Side-chain choices in a minibinder for UPF0102 protein HUU30_16570

The target is UPF0102 protein HUU30_16570, from Pseudomonadota.

Target sequence: MDTKGWRTPDERRGAPAARRPATKPVGDAAEQRALAHLQRQGLELLERNYRLAGGPRVRGAEIDLILREPDGTLVFVEVRARHDRRAGGAAASVTAAKQRRIVRAAQHYLMRWPRLPPCRFDVVAIDGDHLQWLRAAFDAA

Starting binder: MKRYAFTLSKEEFREFLEPFREFARRNGPGYHSLYYALSRALDAFEESEEDMVDIKIEQDNSGKTPYFVLDVYFYRSPEAA

Every structure and every verdict on binding here comes from a prediction, and none from a measurement.

The first variant, Tyr73Glu in the binder's third strand, is about as likely to bind as the start, by the model. Tyrosine only grazes target Thr3, and glutamate finds no lasting partner, so there seems little to lose. The start remains the incumbent, the best design so far, on which each new variant is built.

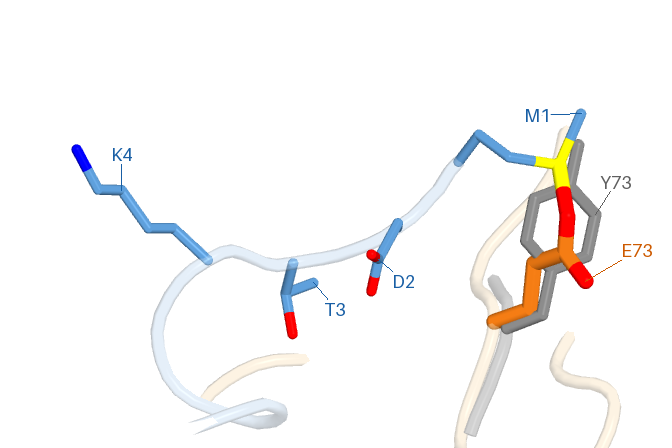
Tyr73Glu beside target Met1 to Lys4, with the old side chain gray, the new one orange and target residues blue. Here and below, any dashes link polar atoms that lie close in one sampled model; only those that persist from model to model count as bonds in the text.

Ala37Tyr/Val72Ser, in the second helix and third strand, makes binding less likely in the model. The original alanine rests against target Leu116 and the valine against target Trp6. The variant cannot be placed reliably, so its contacts are unknown. Crowding by tyrosine and the loss of a nonpolar surface are both plausible causes.

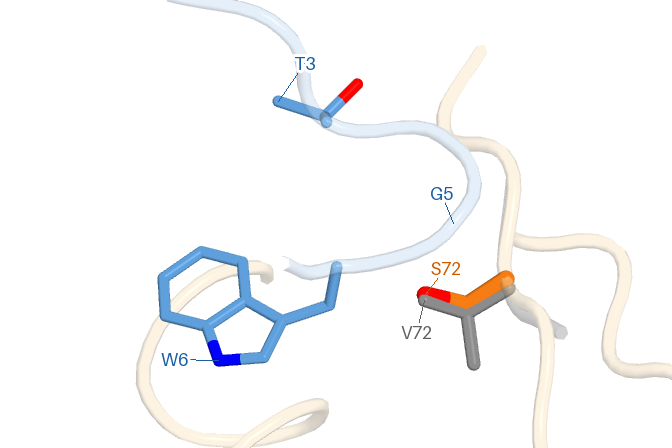
Val72Ser near target Thr3, Gly5 and Trp6, with the variant laid onto the earlier design's pose.

Val72Glu leaves the predicted chance of binding about where it was. The charged glutamate gives up valine's contact with target Trp6, suggesting that this contact is dispensable here. Valine stays.

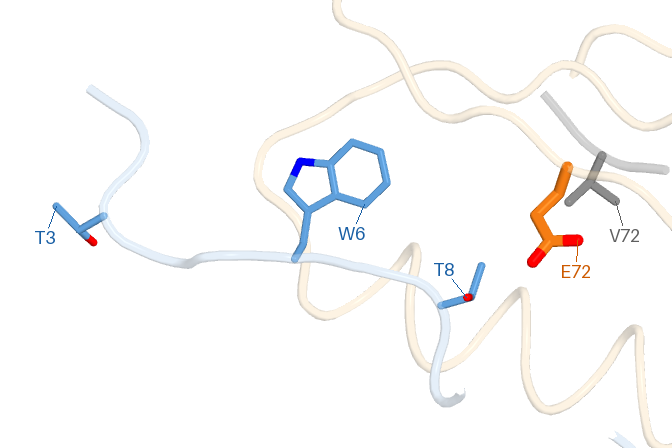
Val72Glu near target Thr3, Trp6 and Thr8.

Arg40Leu, in the second helix, is more likely to bind, by the model, and becomes the incumbent. Arginine lies against target Trp6, His108 and Met111 and hydrogen-bonds to the histidine. Leucine loses that bond but keeps those neighbors and adds target Gln107. A compact hydrophobic group probably suits these rings and the methionine better than a charge does.

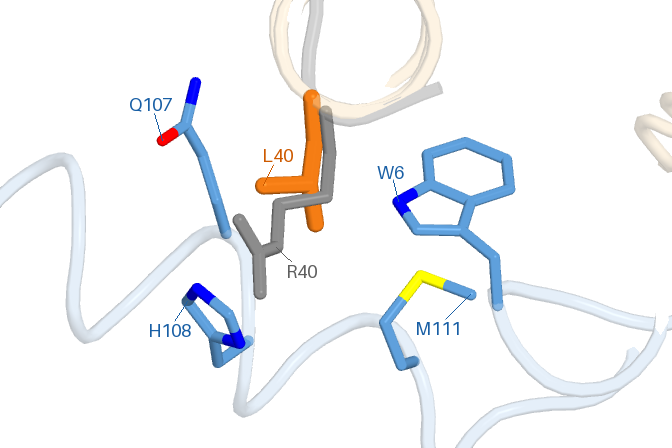
Arg40Leu among target Trp6, Gln107, His108 and Met111.

With Arg21Tyr, in the first helix, the model finds binding less likely. Arginine hydrogen-bonds to the backbone of target Ala140 and touches Ala141. Tyrosine lies along target Asp139 to Ala141 with hydrogen bonds of its own, while binder Arg25 trades its contact with target Ala141 for a salt bridge to Asp139. These contacts do not explain the decline, and arginine stays.

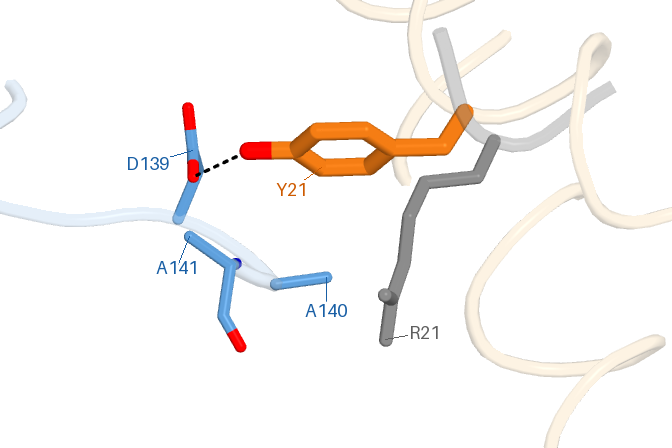
Arg21Tyr beside target Asp139, Ala140 and Ala141.

Leu40Val lowers the modelled likelihood of binding. Valine still meets target Gln107, His108 and Met111 but no longer reaches Trp6. Shorter and branched close to the backbone, it may fill the space less well and sit less comfortably in a helix.

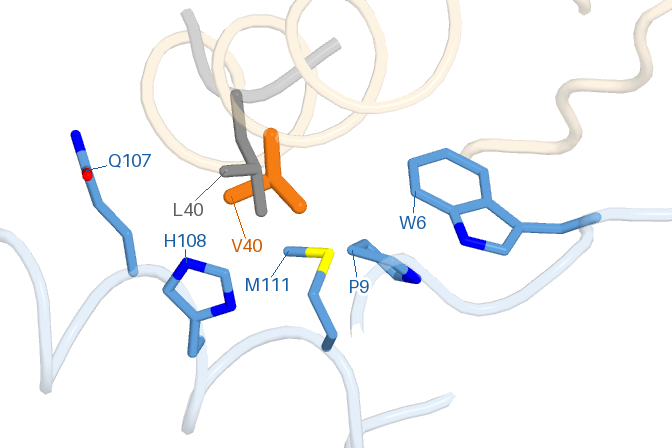
Leu40Val among target Trp6, Gln107, His108 and Met111.

Tyr36Ile, a helical turn away, is predicted to be about as likely to bind as the incumbent and is not kept. Isoleucine holds on to target Gln107, Leu110, Phe121 and Ala140, but loses Val103, Cys119 and the hydrogen bonds to Gln107 and Ala140. New contacts may compensate: binder His32 engages target Cys119 and Phe121, and binder Arg25 pairs with target Asp139.

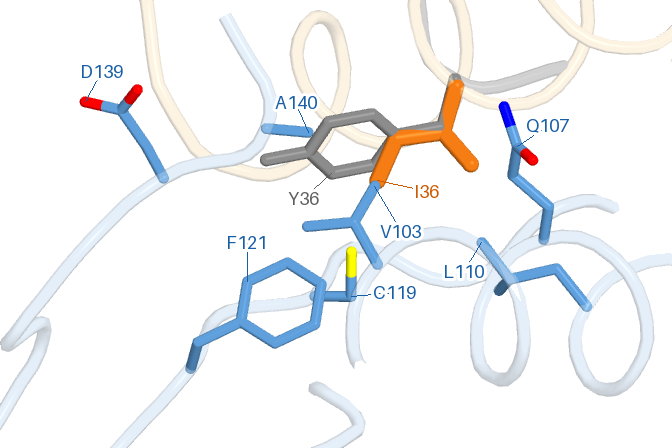
Tyr36Ile among target Val103, Gln107, Leu110, Phe121 and Ala140.

By the model, Leu40Gly is less likely to bind. Without a side chain, the position only brushes target Gln107 and leaves Trp6, His108 and Met111. Binder Ser39 gains a hydrogen bond to target Gln107, which apparently cannot replace the missing hydrophobic bulk. Glycine may also loosen the helix.

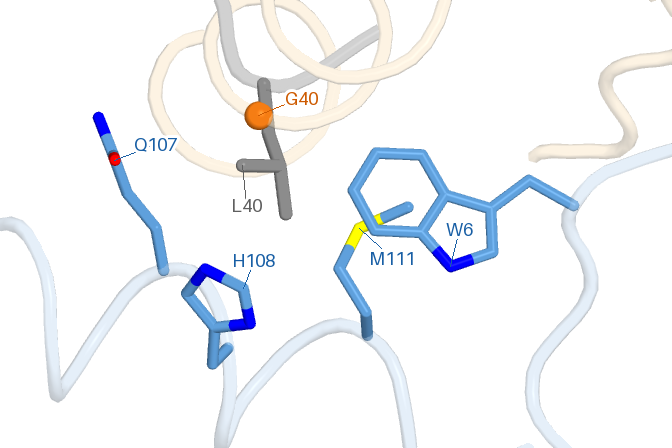
Leu40Gly near target Trp6, Gln107, His108 and Met111.

Thr65His, in a binder loop, raises the predicted likelihood of binding and is carried forward. Both residues sit against target Pro118. A flat histidine ring may cover proline better, though the contacts alone do not establish that. Binder Leu40 loses touch with target Trp6 here, so its advantage probably does not rest on that contact alone.

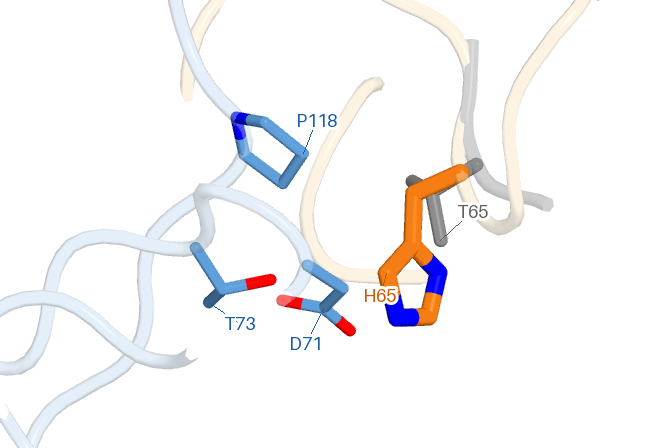
Thr65His near target Asp71, Thr73 and Pro118.

The model rates His65Val/Val72Phe less likely to bind. Each position keeps its target partner, Pro118 and Trp6 respectively, while Trp6 loses binder Leu70 and gains binder Ala44. Removing the ring at 65 or adding bulk at 72 could be responsible, but the pair does not separate them.

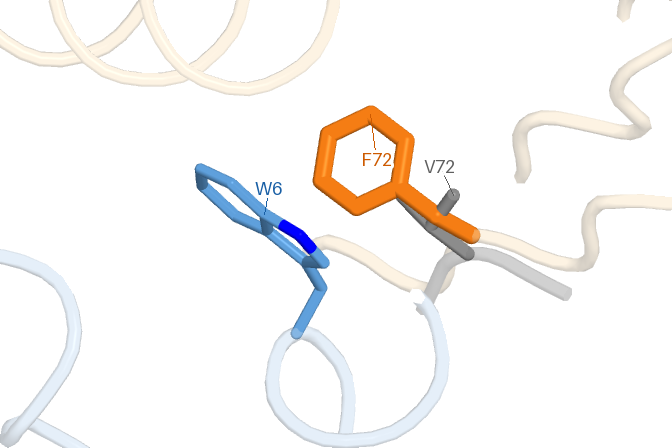
Val72Phe beside target Trp6.

Tyr36Trp/Tyr73Trp is far less likely to bind, by the model. At 36, tryptophan keeps tyrosine's neighbors but loses the backbone hydrogen bond to target Gln107. At 73, contact moves from target Asp2 and Lys4 to Thr3. The larger rings may fit awkwardly, although these modest changes do not account for so large a drop, and neither mutation can be blamed alone.

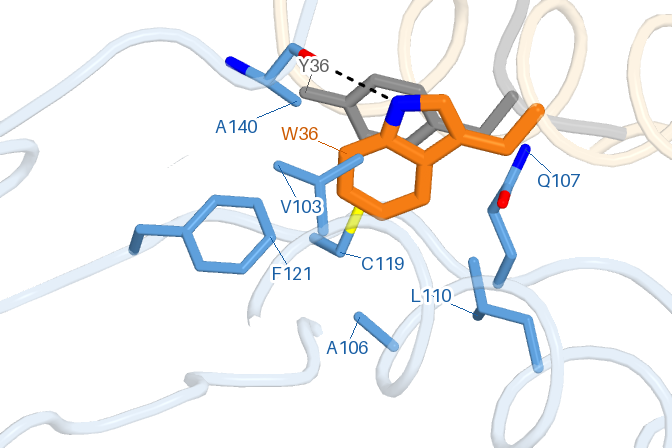
Tyr36Trp among target Val103, Gln107, Leu110, Phe121 and Ala140.

Tyr73Gln makes little difference to the predicted chance of binding. Tyrosine's contacts with target Asp2 and Lys4 disappear, and glutamine forms no stable replacement. As with glutamate, this suggests that the position contributes little.

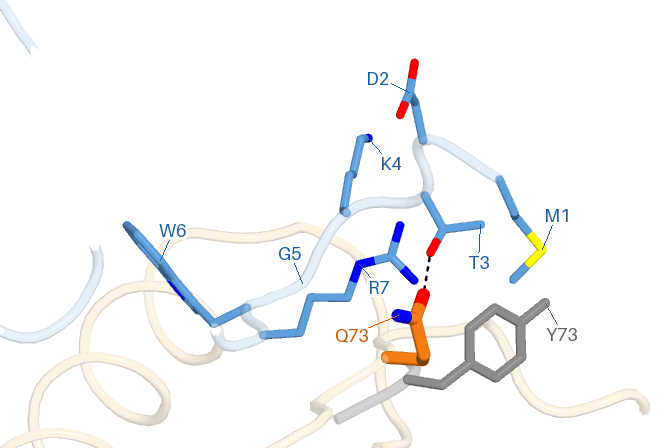
Tyr73Gln beside target Met1 to Arg7.

Tyr73His comes out about as likely to bind as the incumbent in the model. The smaller ring keeps target Lys4 and lets go of Asp2, again at no apparent cost. Tyrosine stays.

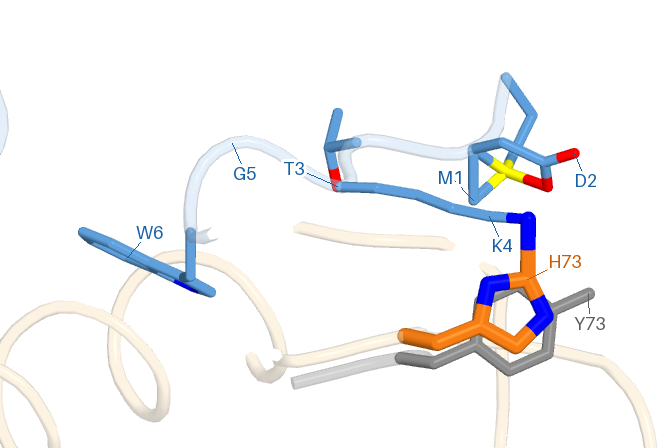
Tyr73His beside target Met1 to Trp6.

Asp60Asn, in the second strand, leaves the design less likely to bind, by the model. Aspartate forms a salt bridge with target Arg115, whereas asparagine has no persistent target contact. Since the two are nearly the same shape, the missing negative charge is the likely cause.

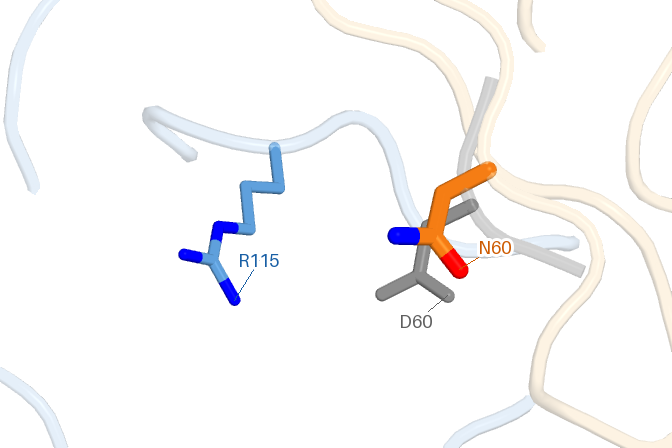
Asp60Asn near target Arg115.

With Tyr36Leu, the model finds binding more likely, giving a new incumbent. Leucine gives up target Val103, Cys119 and the hydrogen bond to Ala140, but still nestles against Gln107, Leu110, Phe121 and Ala140. Binder His32 gains contacts with target Cys119, Phe121 and Asp139. Isoleucine does much the same without a benefit, though on an earlier incumbent. Leucine's edge may be that it favors a helix and preserves the backbone hydrogen bond to target Gln107.

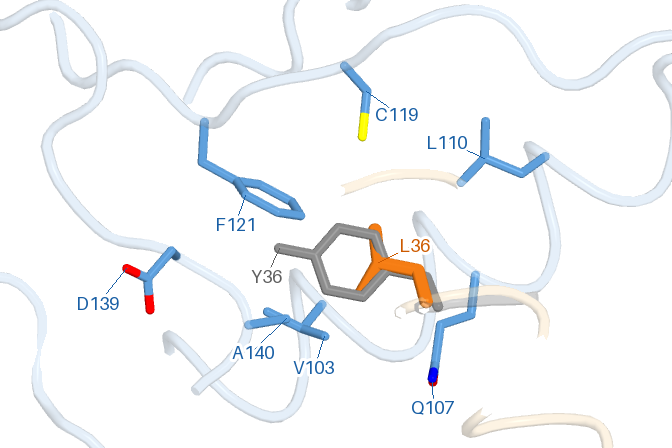
Tyr36Leu among target Gln107, Leu110, Cys119, Phe121 and Ala140.

Tyr67Thr/Val72Leu, both in the third strand, is predicted to be more likely to bind, and both mutations are kept. Threonine drops tyrosine's contacts with target Asp71 and Pro117 and hydrogen-bonds to Arg115, which also gains a salt bridge from binder Glu58. Leucine stays against target Trp6 and adds a backbone-to-backbone hydrogen bond with Gly5. Either set of polar contacts could supply the gain.

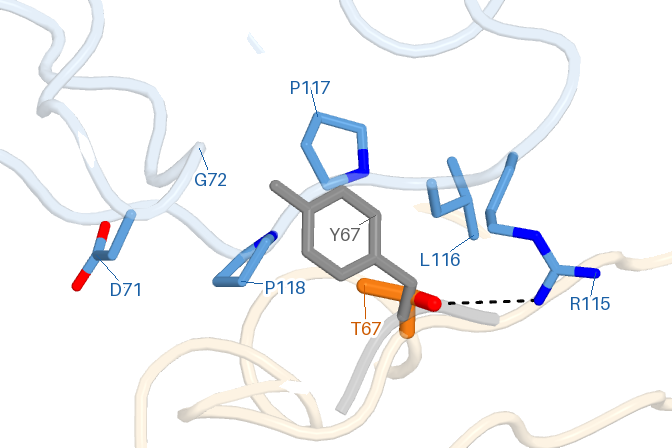
Tyr67Thr near target Asp71, Arg115, Pro117 and Pro118.

Ala44Ile, in the second helix, leaves the modelled likelihood of binding essentially unchanged. Alanine hardly reaches target Met1, while isoleucine lies against Met1, Asp2 and Thr3. This end of the target may be too flexible to reward extra contact, and alanine stays.

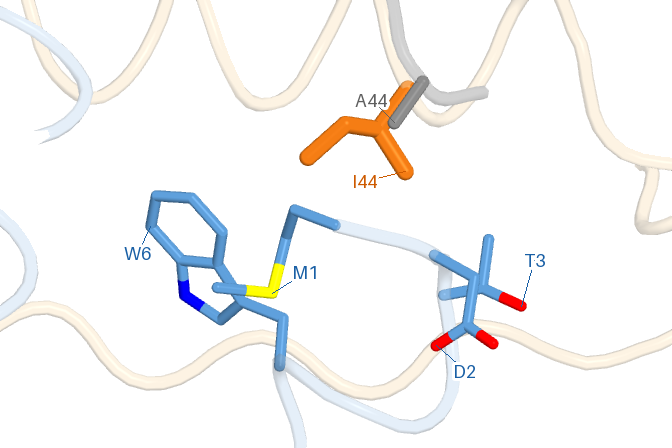
Ala44Ile near target Met1, Asp2, Thr3 and Trp6.

Val69Pro, in the third strand, makes binding far less likely in the model. Proline touches target Arg115 as valine does, but binder Glu58 and Thr67 both lose their hold on that arginine. With its constrained backbone and no amide hydrogen, proline probably distorts the strand that helps position them.

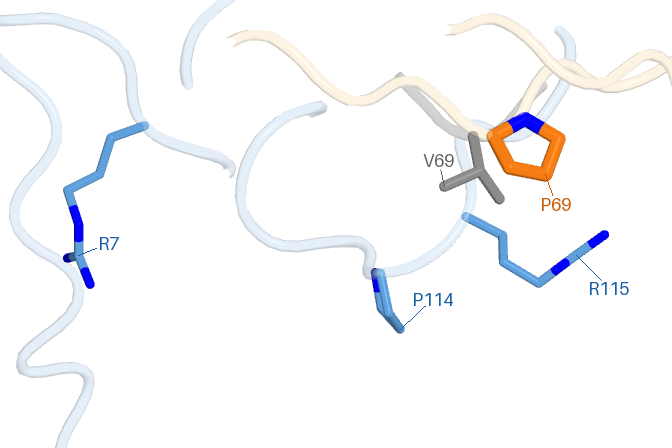
Val69Pro near target Arg7, Pro114 and Arg115.

By the model, Ala44Gly/Phe68Ser is much less likely to bind. Glycine loses alanine's faint contact with target Met1. In the third strand, serine loses phenylalanine's backbone hydrogen bond with target Leu116. The binder shifts, and its Glu58 parts from target Arg115. Phenylalanine may brace the strand, but glycine could also weaken the helix, and neither is tested alone.

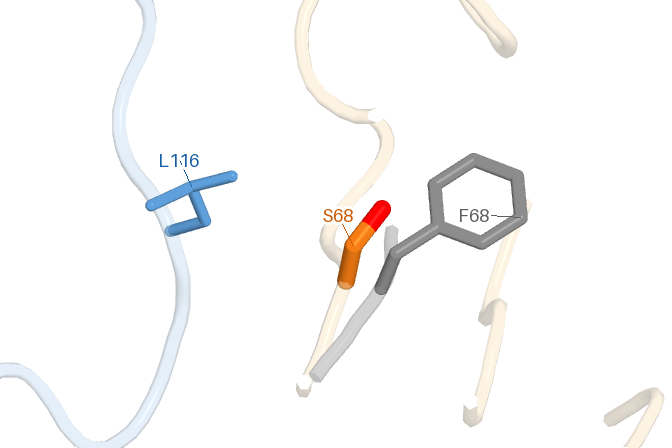
Phe68Ser beside target Leu116, with the old binder laid onto the new pose.

The best design overall carries Tyr36Leu/Arg40Leu/Thr65His/Tyr67Thr/Val72Leu. By the model, it is far more likely to bind than the start, and its interface is predicted with confidence.

Final binder: MKRYAFTLSKEEFREFLEPFREFARRNGPGYHSLYLALSLALDAFEESEEDMVDIKIEQDNSGKHPTFVLDLYFYRSPEAA

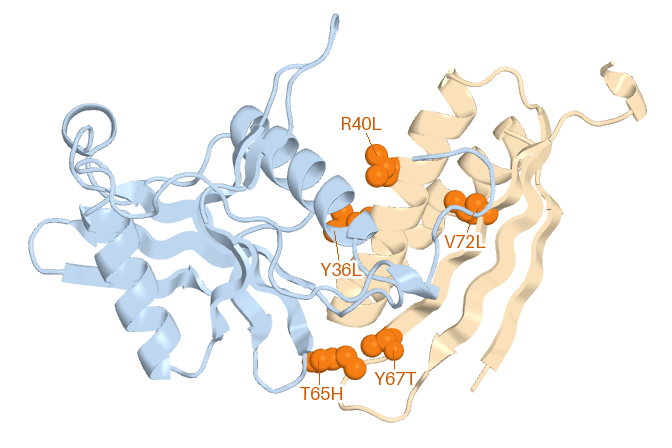
The final complex, with the target pale blue, the binder pale orange and side chains that differ from the start as orange spheres.

The predictions favor a binder helix that presents medium-sized hydrophobic side chains. Leucine at 36 meets target Leu110 and Phe121, and leucine at 40 meets target Gln107, His108 and Met111, where arginine, valine and glycine all fare worse. They also favor histidine at binder 65 against target Pro118, and arginine over tyrosine at binder 21.

Around target Arg115, the preference is for acidic and hydrogen-bonding partners. Binder Asp60 outranks asparagine, although Glu58 supplies the salt bridge in the final design, and Thr67 is favored together with Leu72. The third strand appears to need its backbone pairing between binder Phe68 and target Leu116, while changes at binder 73 alone, or extra bulk at 44, offer little. The predictions argue most strongly against proline at 69, glycine at 44 combined with serine at 68, and tryptophan at both 36 and 73.